Biochemist: The target is an archaeal DNA-binding protein, possibly just one domain of it, and the binder is a nanobody.

Target sequence: MKIEELKPRDTVDYLKGTIVDKQSPRKVETRNGRTLEVATATLEDETGTIPFTLWGKSIEEVKVGDVVEIKDAFINEFQGEPQLTLGKRGSMKVV

Starting nanobody: QVQLVESGGGLVQAGGSLKVSCAASGRTISGFVLAWFRQAPGKEREFVSGIKPSGATQYADSVKGRFTISRDNTKNTVSLQMDSLKPEDTAVYYCAAITWYRGSMSGAEAYDYWGQGTQVTVSS

Computed backbone of the complex, before any changes:
Amino acid sequence: MKIEELKPRDTVDYLKGTIVDKQSPRKVETRNGRTLEVATATLEDETGTIPFTLWGKSIEEVKVGDVVEIKDAFINEFQGEPQLTLGKRGSMKVV
Amino acid sequence: QVQLVESGGGLVQAGGSLKVSCAASGRTISGFVLAWFRQAPGKEREFVSGIKPSGATQYADSVKGRFTISRDNTKNTVSLQMDSLKPEDTAVYYCAAITWYRGSMSGAEAYDYWGQGTQVTVSS
């Protein structure tokens, strides 16, 4: 699957791309009062780019320049912008 | 929300050079695909150049070798250096941006954010 094939609110079984940007983490509060870190990265392949949201420890697992394989992700809207994010069973692996 | 404001337009003689810049505010644009489009009177808006977050660039054939797009994420700007200008380059130049980009950078309909434009006039 390539970025050009993605549509709003898609589930994404598999995607491979390069992390070409990663913004500084920020803290968000969960509904149960816990604090998590979130960071917006940008995933790029030969067909396009998409915002990719990283949560918690995933933030430190990648750096700009890394190629990642993403499984079981989905596209939603976060703060008014479309984004790719991992599902409950989703995974990301640096290759 | 991001707001885009172009600057640097003006009158220049054919063969001359001009640099237009686009300042972004409201958000950091490091993850955006950024582009320049232009529109001459009575013509459709046309793609000039684009630059991906990775730094990869694309140019319309009519400007290859004469124009150079660049981005400065520290200043939150994108710029277009225009050399060897021709009367045919006379147009309003628009800055455009998008975070979720699919396909060619040349499609104006793909871009979500637009500046108000800056006039470039090349006299013969």

Where is the site?

Structural biologist: Mostly on target strands, with adjoining loops and a helix. Numbering each chain sequentially, the nanobody's CDR3 makes backbone hydrogen bonds to target Thr47 and Thr49, while its Trp100 nestles among target Leu6, Lys7, Pro8, Ile50, Ile75 and Pro82. CDR1 and CDR2 reach the target's acidic Asp21, Glu44 and Glu81. Every structure and outcome here is computed, not measured.

Biochemist: Each mutant builds on the best design so far, the reference. What does Lys52Leu/Tyr101Leu/Gly107Val do to the starting nanobody?

Structural biologist: Computed binding rises sharply, making this the reference. Leu52 in CDR2 rests against target Glu44, as lysine did. In CDR3, Leu101 keeps the backbone bond to target Thr49 but loses tyrosine's contact with Gly48, and Val107 makes no lasting contact. Nanobody Thr28 gains target Gln23, while Pro53 and Arg102 lose target Val20 and Ile3, respectively. These changes don't explain so large a gain.

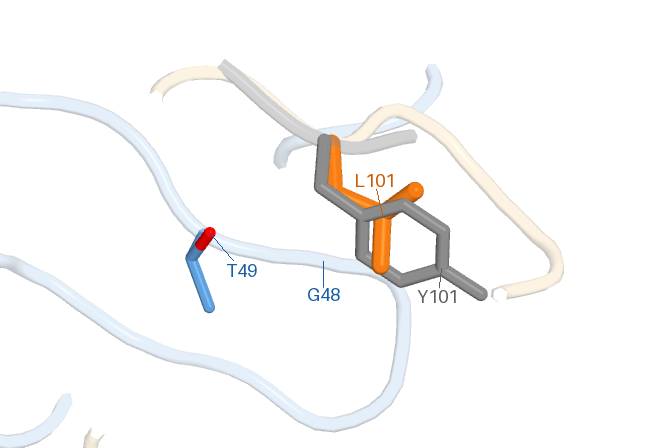
Tyr101Leu beside target Gly48 and Thr49, with the old side chain gray, the new one orange and target residues blue. Throughout, dashed lines are the polar contacts of just the one model drawn; the text goes by what most predictions agree on, which may be fewer bonds.

Biochemist: What about Gly31Tyr/Ser54Leu?

Structural biologist: It is expected to be a much weaker binder, with no reliable placement. Gly31 in CDR1 grazed target Asp21, Gln23 and Thr42, so a ring may crowd them. Ser54 in CDR2 touched target Val20 and hydrogen-bonded to Glu44, a bond leucine's side chain cannot make.

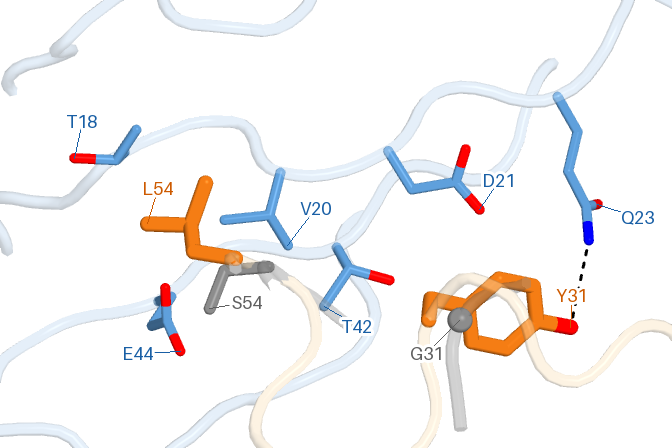
Gly31Tyr/Ser54Leu with target Val20, Asp21, Gln23, Thr42 and Glu44.

Biochemist: And Leu52Val/Thr99Gln/Tyr113Arg?

Structural biologist: Computed binding goes down. Val52 still meets target Glu44, and Gln99 in CDR3 retains target Thr49 and Pro51. But the hydrogen bonds that Thr99 and Tyr113 made to target Glu81 both vanish, a plausible cause. Arg113 finds no steady partner despite its positive charge.

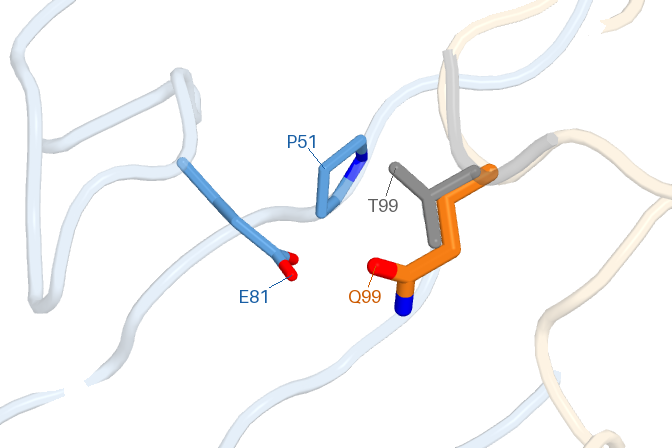
Thr99Gln with target Pro51 and Glu81.

Biochemist: How does Ser30Asp/Leu101Val fare?

Structural biologist: Computed binding plunges, and the docking becomes uncertain. Ser30 in CDR1 hydrogen-bonded to target Asp21, which another aspartate would probably repel. Valine also branches right beside the backbone that pairs with target Thr49.

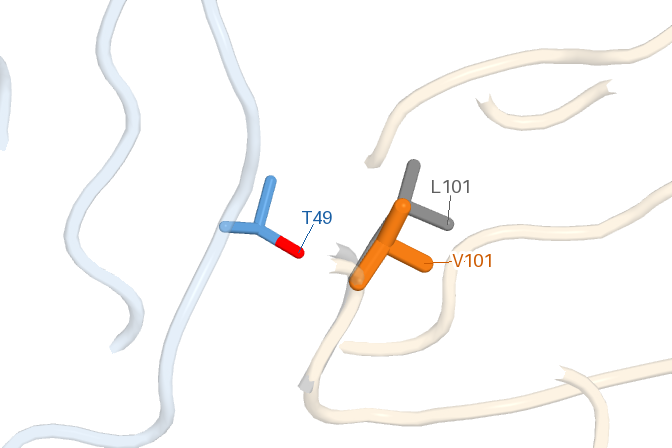
Leu101Val beside target Thr49.

Biochemist: Gly31Lys/Leu101Glu?

Structural biologist: A much weaker binder is expected, again without a trustworthy pose. Lysine could complement target Asp21 but may not fit where glycine sat, and Glu101 brings negative charge toward an already acidic site.

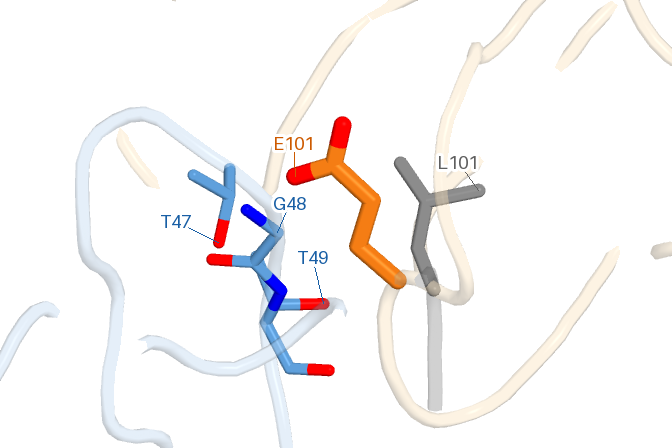
Leu101Glu, overlaid on the reference pose, with target Thr47, Gly48 and Thr49.

Biochemist: What happens with Leu101Phe/Gly103Glu?

Structural biologist: Computed binding falls steeply. Phe101 preserves the backbone bond to target Thr49, but Glu103 loses glycine's backbone bond to target Thr47, and nanobody Val33 leaves Thr49. CDR3 may need glycine's compactness or flexibility to lie against the target.

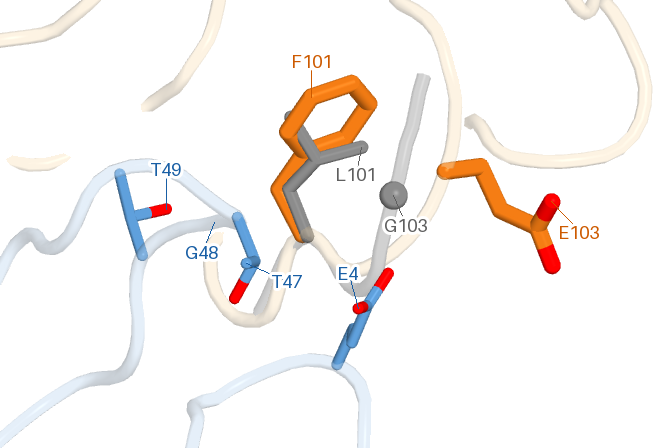
Leu101Phe/Gly103Glu with target Glu4, Thr47, Gly48 and Thr49.

Biochemist: And Ser54Asn/Gly103Asn/Tyr113Ser?

Structural biologist: This is expected to be a far weaker binder, and it cannot be placed confidently. The original residues hydrogen-bonded to target Glu44, Thr47 and Glu81, respectively. The replacements are polar, but their shapes may not reproduce those bonds.

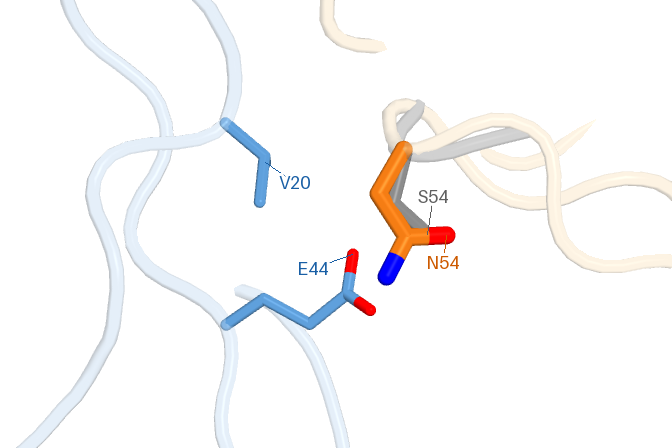
Ser54Asn, overlaid on the reference pose, with target Val20 and Glu44.

Biochemist: What does Thr28Val/Tyr113His do?

Structural biologist: Computed binding drops heavily, leaving no dependable pose. Thr28 in CDR1 lay against target Gln23, and valine keeps its shape without the hydroxyl. Histidine is shorter than tyrosine and may not reach target Glu81.

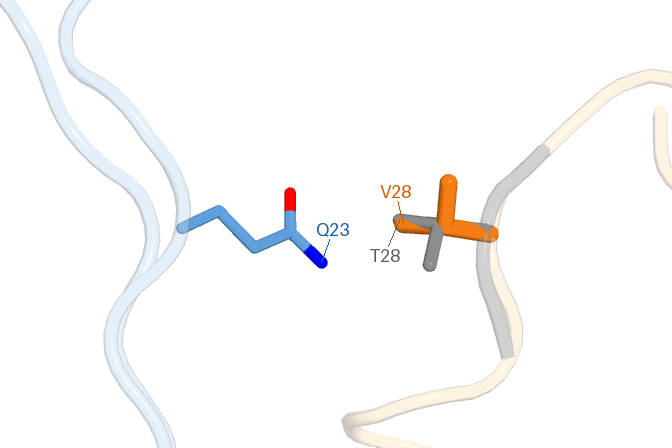
Thr28Val, overlaid on the reference pose, beside target Gln23.

Biochemist: Ser54Thr/Leu101Thr?

Structural biologist: Computed binding goes far down, and the pose is unresolved. Thr54 retains a hydroxyl, but its added methyl may fit poorly by target Val20 and Glu44. Thr101, like valine, branches beside the backbone that bonded to target Thr49.

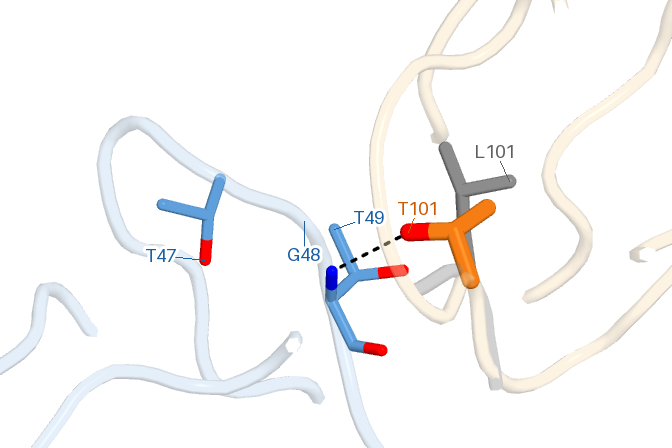
Leu101Thr with target Thr47, Gly48 and Thr49.

Biochemist: How about Leu52Gly/Gly103Arg?

Structural biologist: Expect a much weaker binder. Gly52 gives up leucine's contact with target Glu44, and Arg103 only brushes target Thr47, losing the backbone bond. Both charges at 103 have now broken that bond, suggesting a problem of shape.

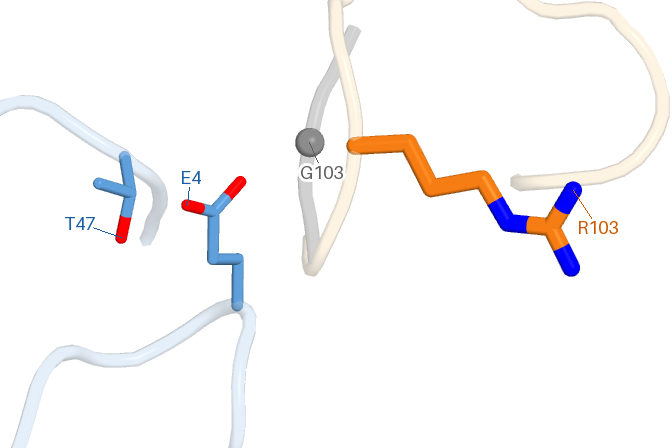
Gly103Arg with target Glu4 and Thr47.

Biochemist: And Gly31Asn/Thr99Ala?

Structural biologist: Computed binding declines sharply. Asn31 merely skims glycine's neighbors and target Thr40, while nanobody Thr28 loses target Gln23. Ala99 keeps target Thr49 and Pro51 but has no hydroxyl for Glu81, which may contribute.

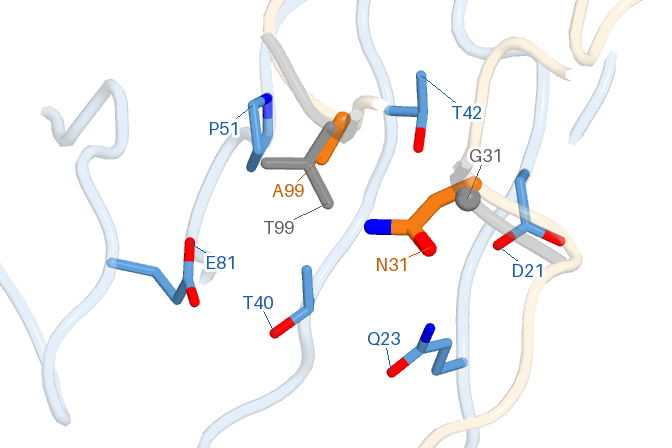
Thr99Ala/Gly31Asn with target Asp21, Gln23, Thr40, Thr42, Pro51 and Glu81.

Biochemist: What of Thr28Ser/Ser54Arg/Gly103Phe?

Structural biologist: It is expected to be a far weaker binder, with no settled position. Serine trims the residue touching target Gln23, while bulky side chains replace the small residues bonded to target Glu44 and Thr47. Crowding is plausible.

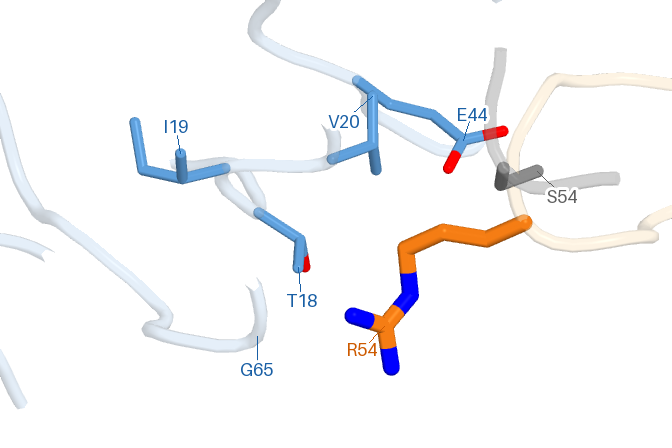
Ser54Arg with target Thr18, Ile19, Val20, Glu44 and Gly65.

Biochemist: Arg27Gln/Ser54Gly/Gly103His?

Structural biologist: Computed binding goes down greatly, and the nanobody shifts. Neutral Gln27 in CDR1 loses arginine's salt bridge to target Glu81. Gly54 trades target Val20 and Glu44 for a backbone bond to Asp21, which nanobody Ser30 abandons for Gln23. His103 only grazes target Thr47 and Gly48. The new contacts apparently cannot replace the old ones.

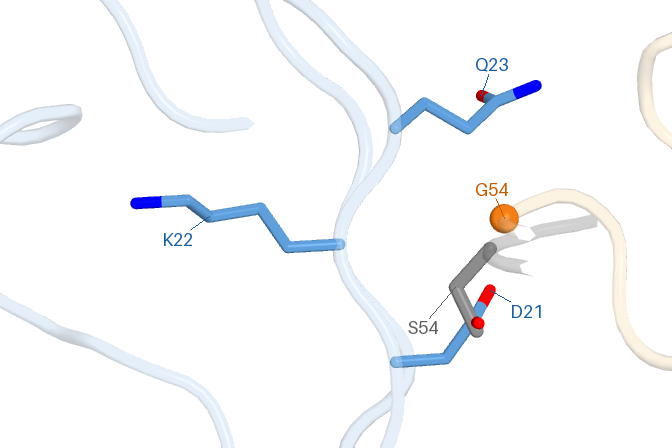
Ser54Gly, with the old binder overlaid on the new pose, near target Asp21, Lys22 and Gln23.

Biochemist: How does Val33Thr/Ser106Ala fare?

Structural biologist: It is expected to be a stronger binder and becomes the reference. Val33 in CDR1 pressed against target Thr49, whereas the similarly shaped, more polar threonine touches it lightly. Position 106 in CDR3 has no stable target contact before or after. The contacts leave the gain unexplained.

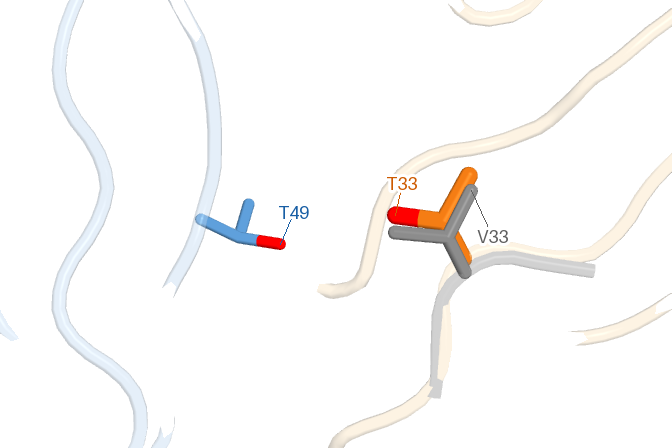
Val33Thr beside target Thr49.

Biochemist: And Ser54Lys/Arg102Gln?

Structural biologist: Computed binding sinks a long way. Lys54 touches target Val20 and Glu44, with a backbone hydrogen bond to the latter but no salt bridge. Gln102 in CDR3 keeps arginine's contacts with target Glu4 and the Leu6 backbone, adding a bond to Ile3's backbone. Losing serine's hydroxyl or the positive charge near Glu4 may outweigh that addition.

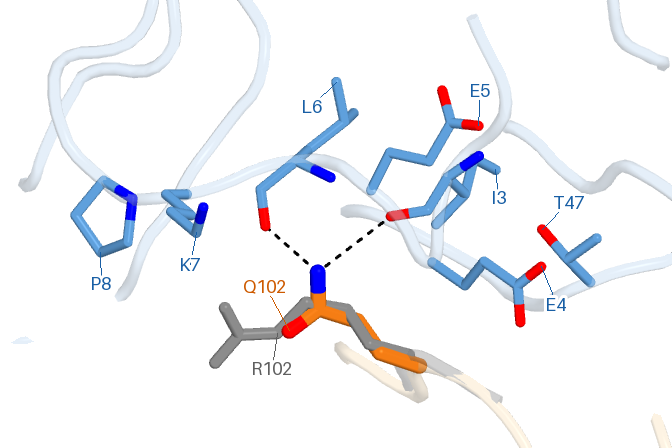
Arg102Gln with target Ile3, Glu4, Leu6 and neighboring residues.

Biochemist: What about Arg27Pro/Leu101Tyr/Arg102Ser?

Structural biologist: A much weaker binder is expected, with no convincing pose. Proline cannot form the salt bridge to target Glu81, and serine lacks arginine's reach toward target Glu4 and Leu6. Tyr101 paired with target Thr49 in the starting design, so the arginine losses seem likelier causes.

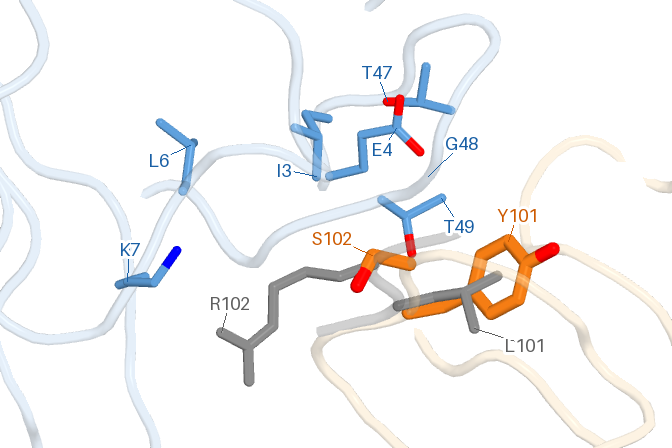
Arg102Ser/Leu101Tyr with target Ile3, Glu4, Leu6, Gly48 and Thr49.

Biochemist: And Ala56Lys/Ala110Arg?

Structural biologist: Computed binding goes up, and this becomes the reference. Neither alanine engaged the target steadily. Lys56 in CDR2 now forms a salt bridge with target Glu44, while Arg110 in CDR3 stays unengaged. The bridge is the likely explanation, though neither mutation appears alone.

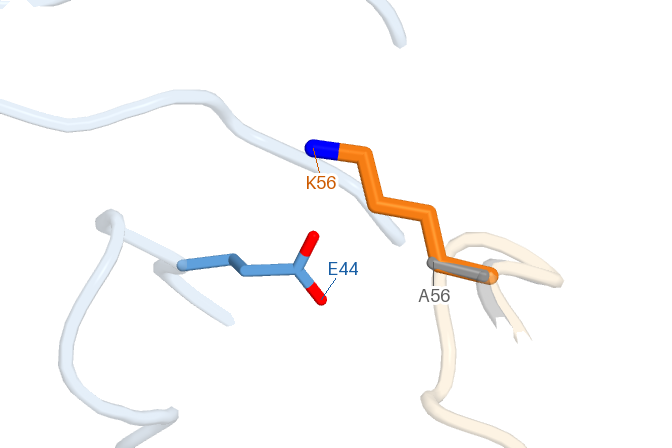
Ala56Lys beside target Glu44.

Biochemist: Which design is best overall?

Structural biologist: That one, carrying Val33Thr/Lys52Leu/Ala56Lys/Tyr101Leu/Ser106Ala/Gly107Val/Ala110Arg. Its interface is confidently modelled, and it is expected to be a much stronger binder than the starting nanobody.

Its sequence is: QVQLVESGGGLVQAGGSLKVSCAASGRTISGFTLAWFRQAPGKEREFVSGILPSGKTQYADSVKGRFTISRDNTKNTVSLQMDSLKPEDTAVYYCAAITWLRGSMAVAERYDYWGQGTQVTVSS

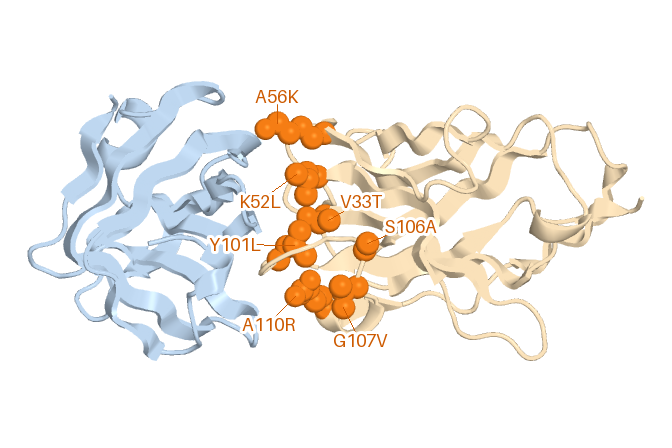
The final complex, with the target pale blue, the nanobody pale orange and side chains differing from the start as orange spheres.

Biochemist: So what does this target want?

Structural biologist: The predictions favor a CDR3 whose backbone pairs with target Thr49 and Thr47, with leucine at nanobody position 101 and glycine at 103. Trp100 fills a largely hydrophobic patch, though no mutant tests it.

They also favor positive or hydroxyl-bearing partners for the target's acids: Arg27 and Tyr113 for Glu81, Ser30 for Asp21, Arg102 near Glu4, and Ser54 and Lys56 for Glu44, with Leu52 packed alongside. Threonine seems to suit 28 and 99, against target Gln23 and Pro51.

They disfavor enlarging the nanobody's Gly31 or Gly103, replacing Ser54, removing the interface arginines, or adding acids at 30 or 101. Because every mutant combines mutations, each single-position preference remains an inference.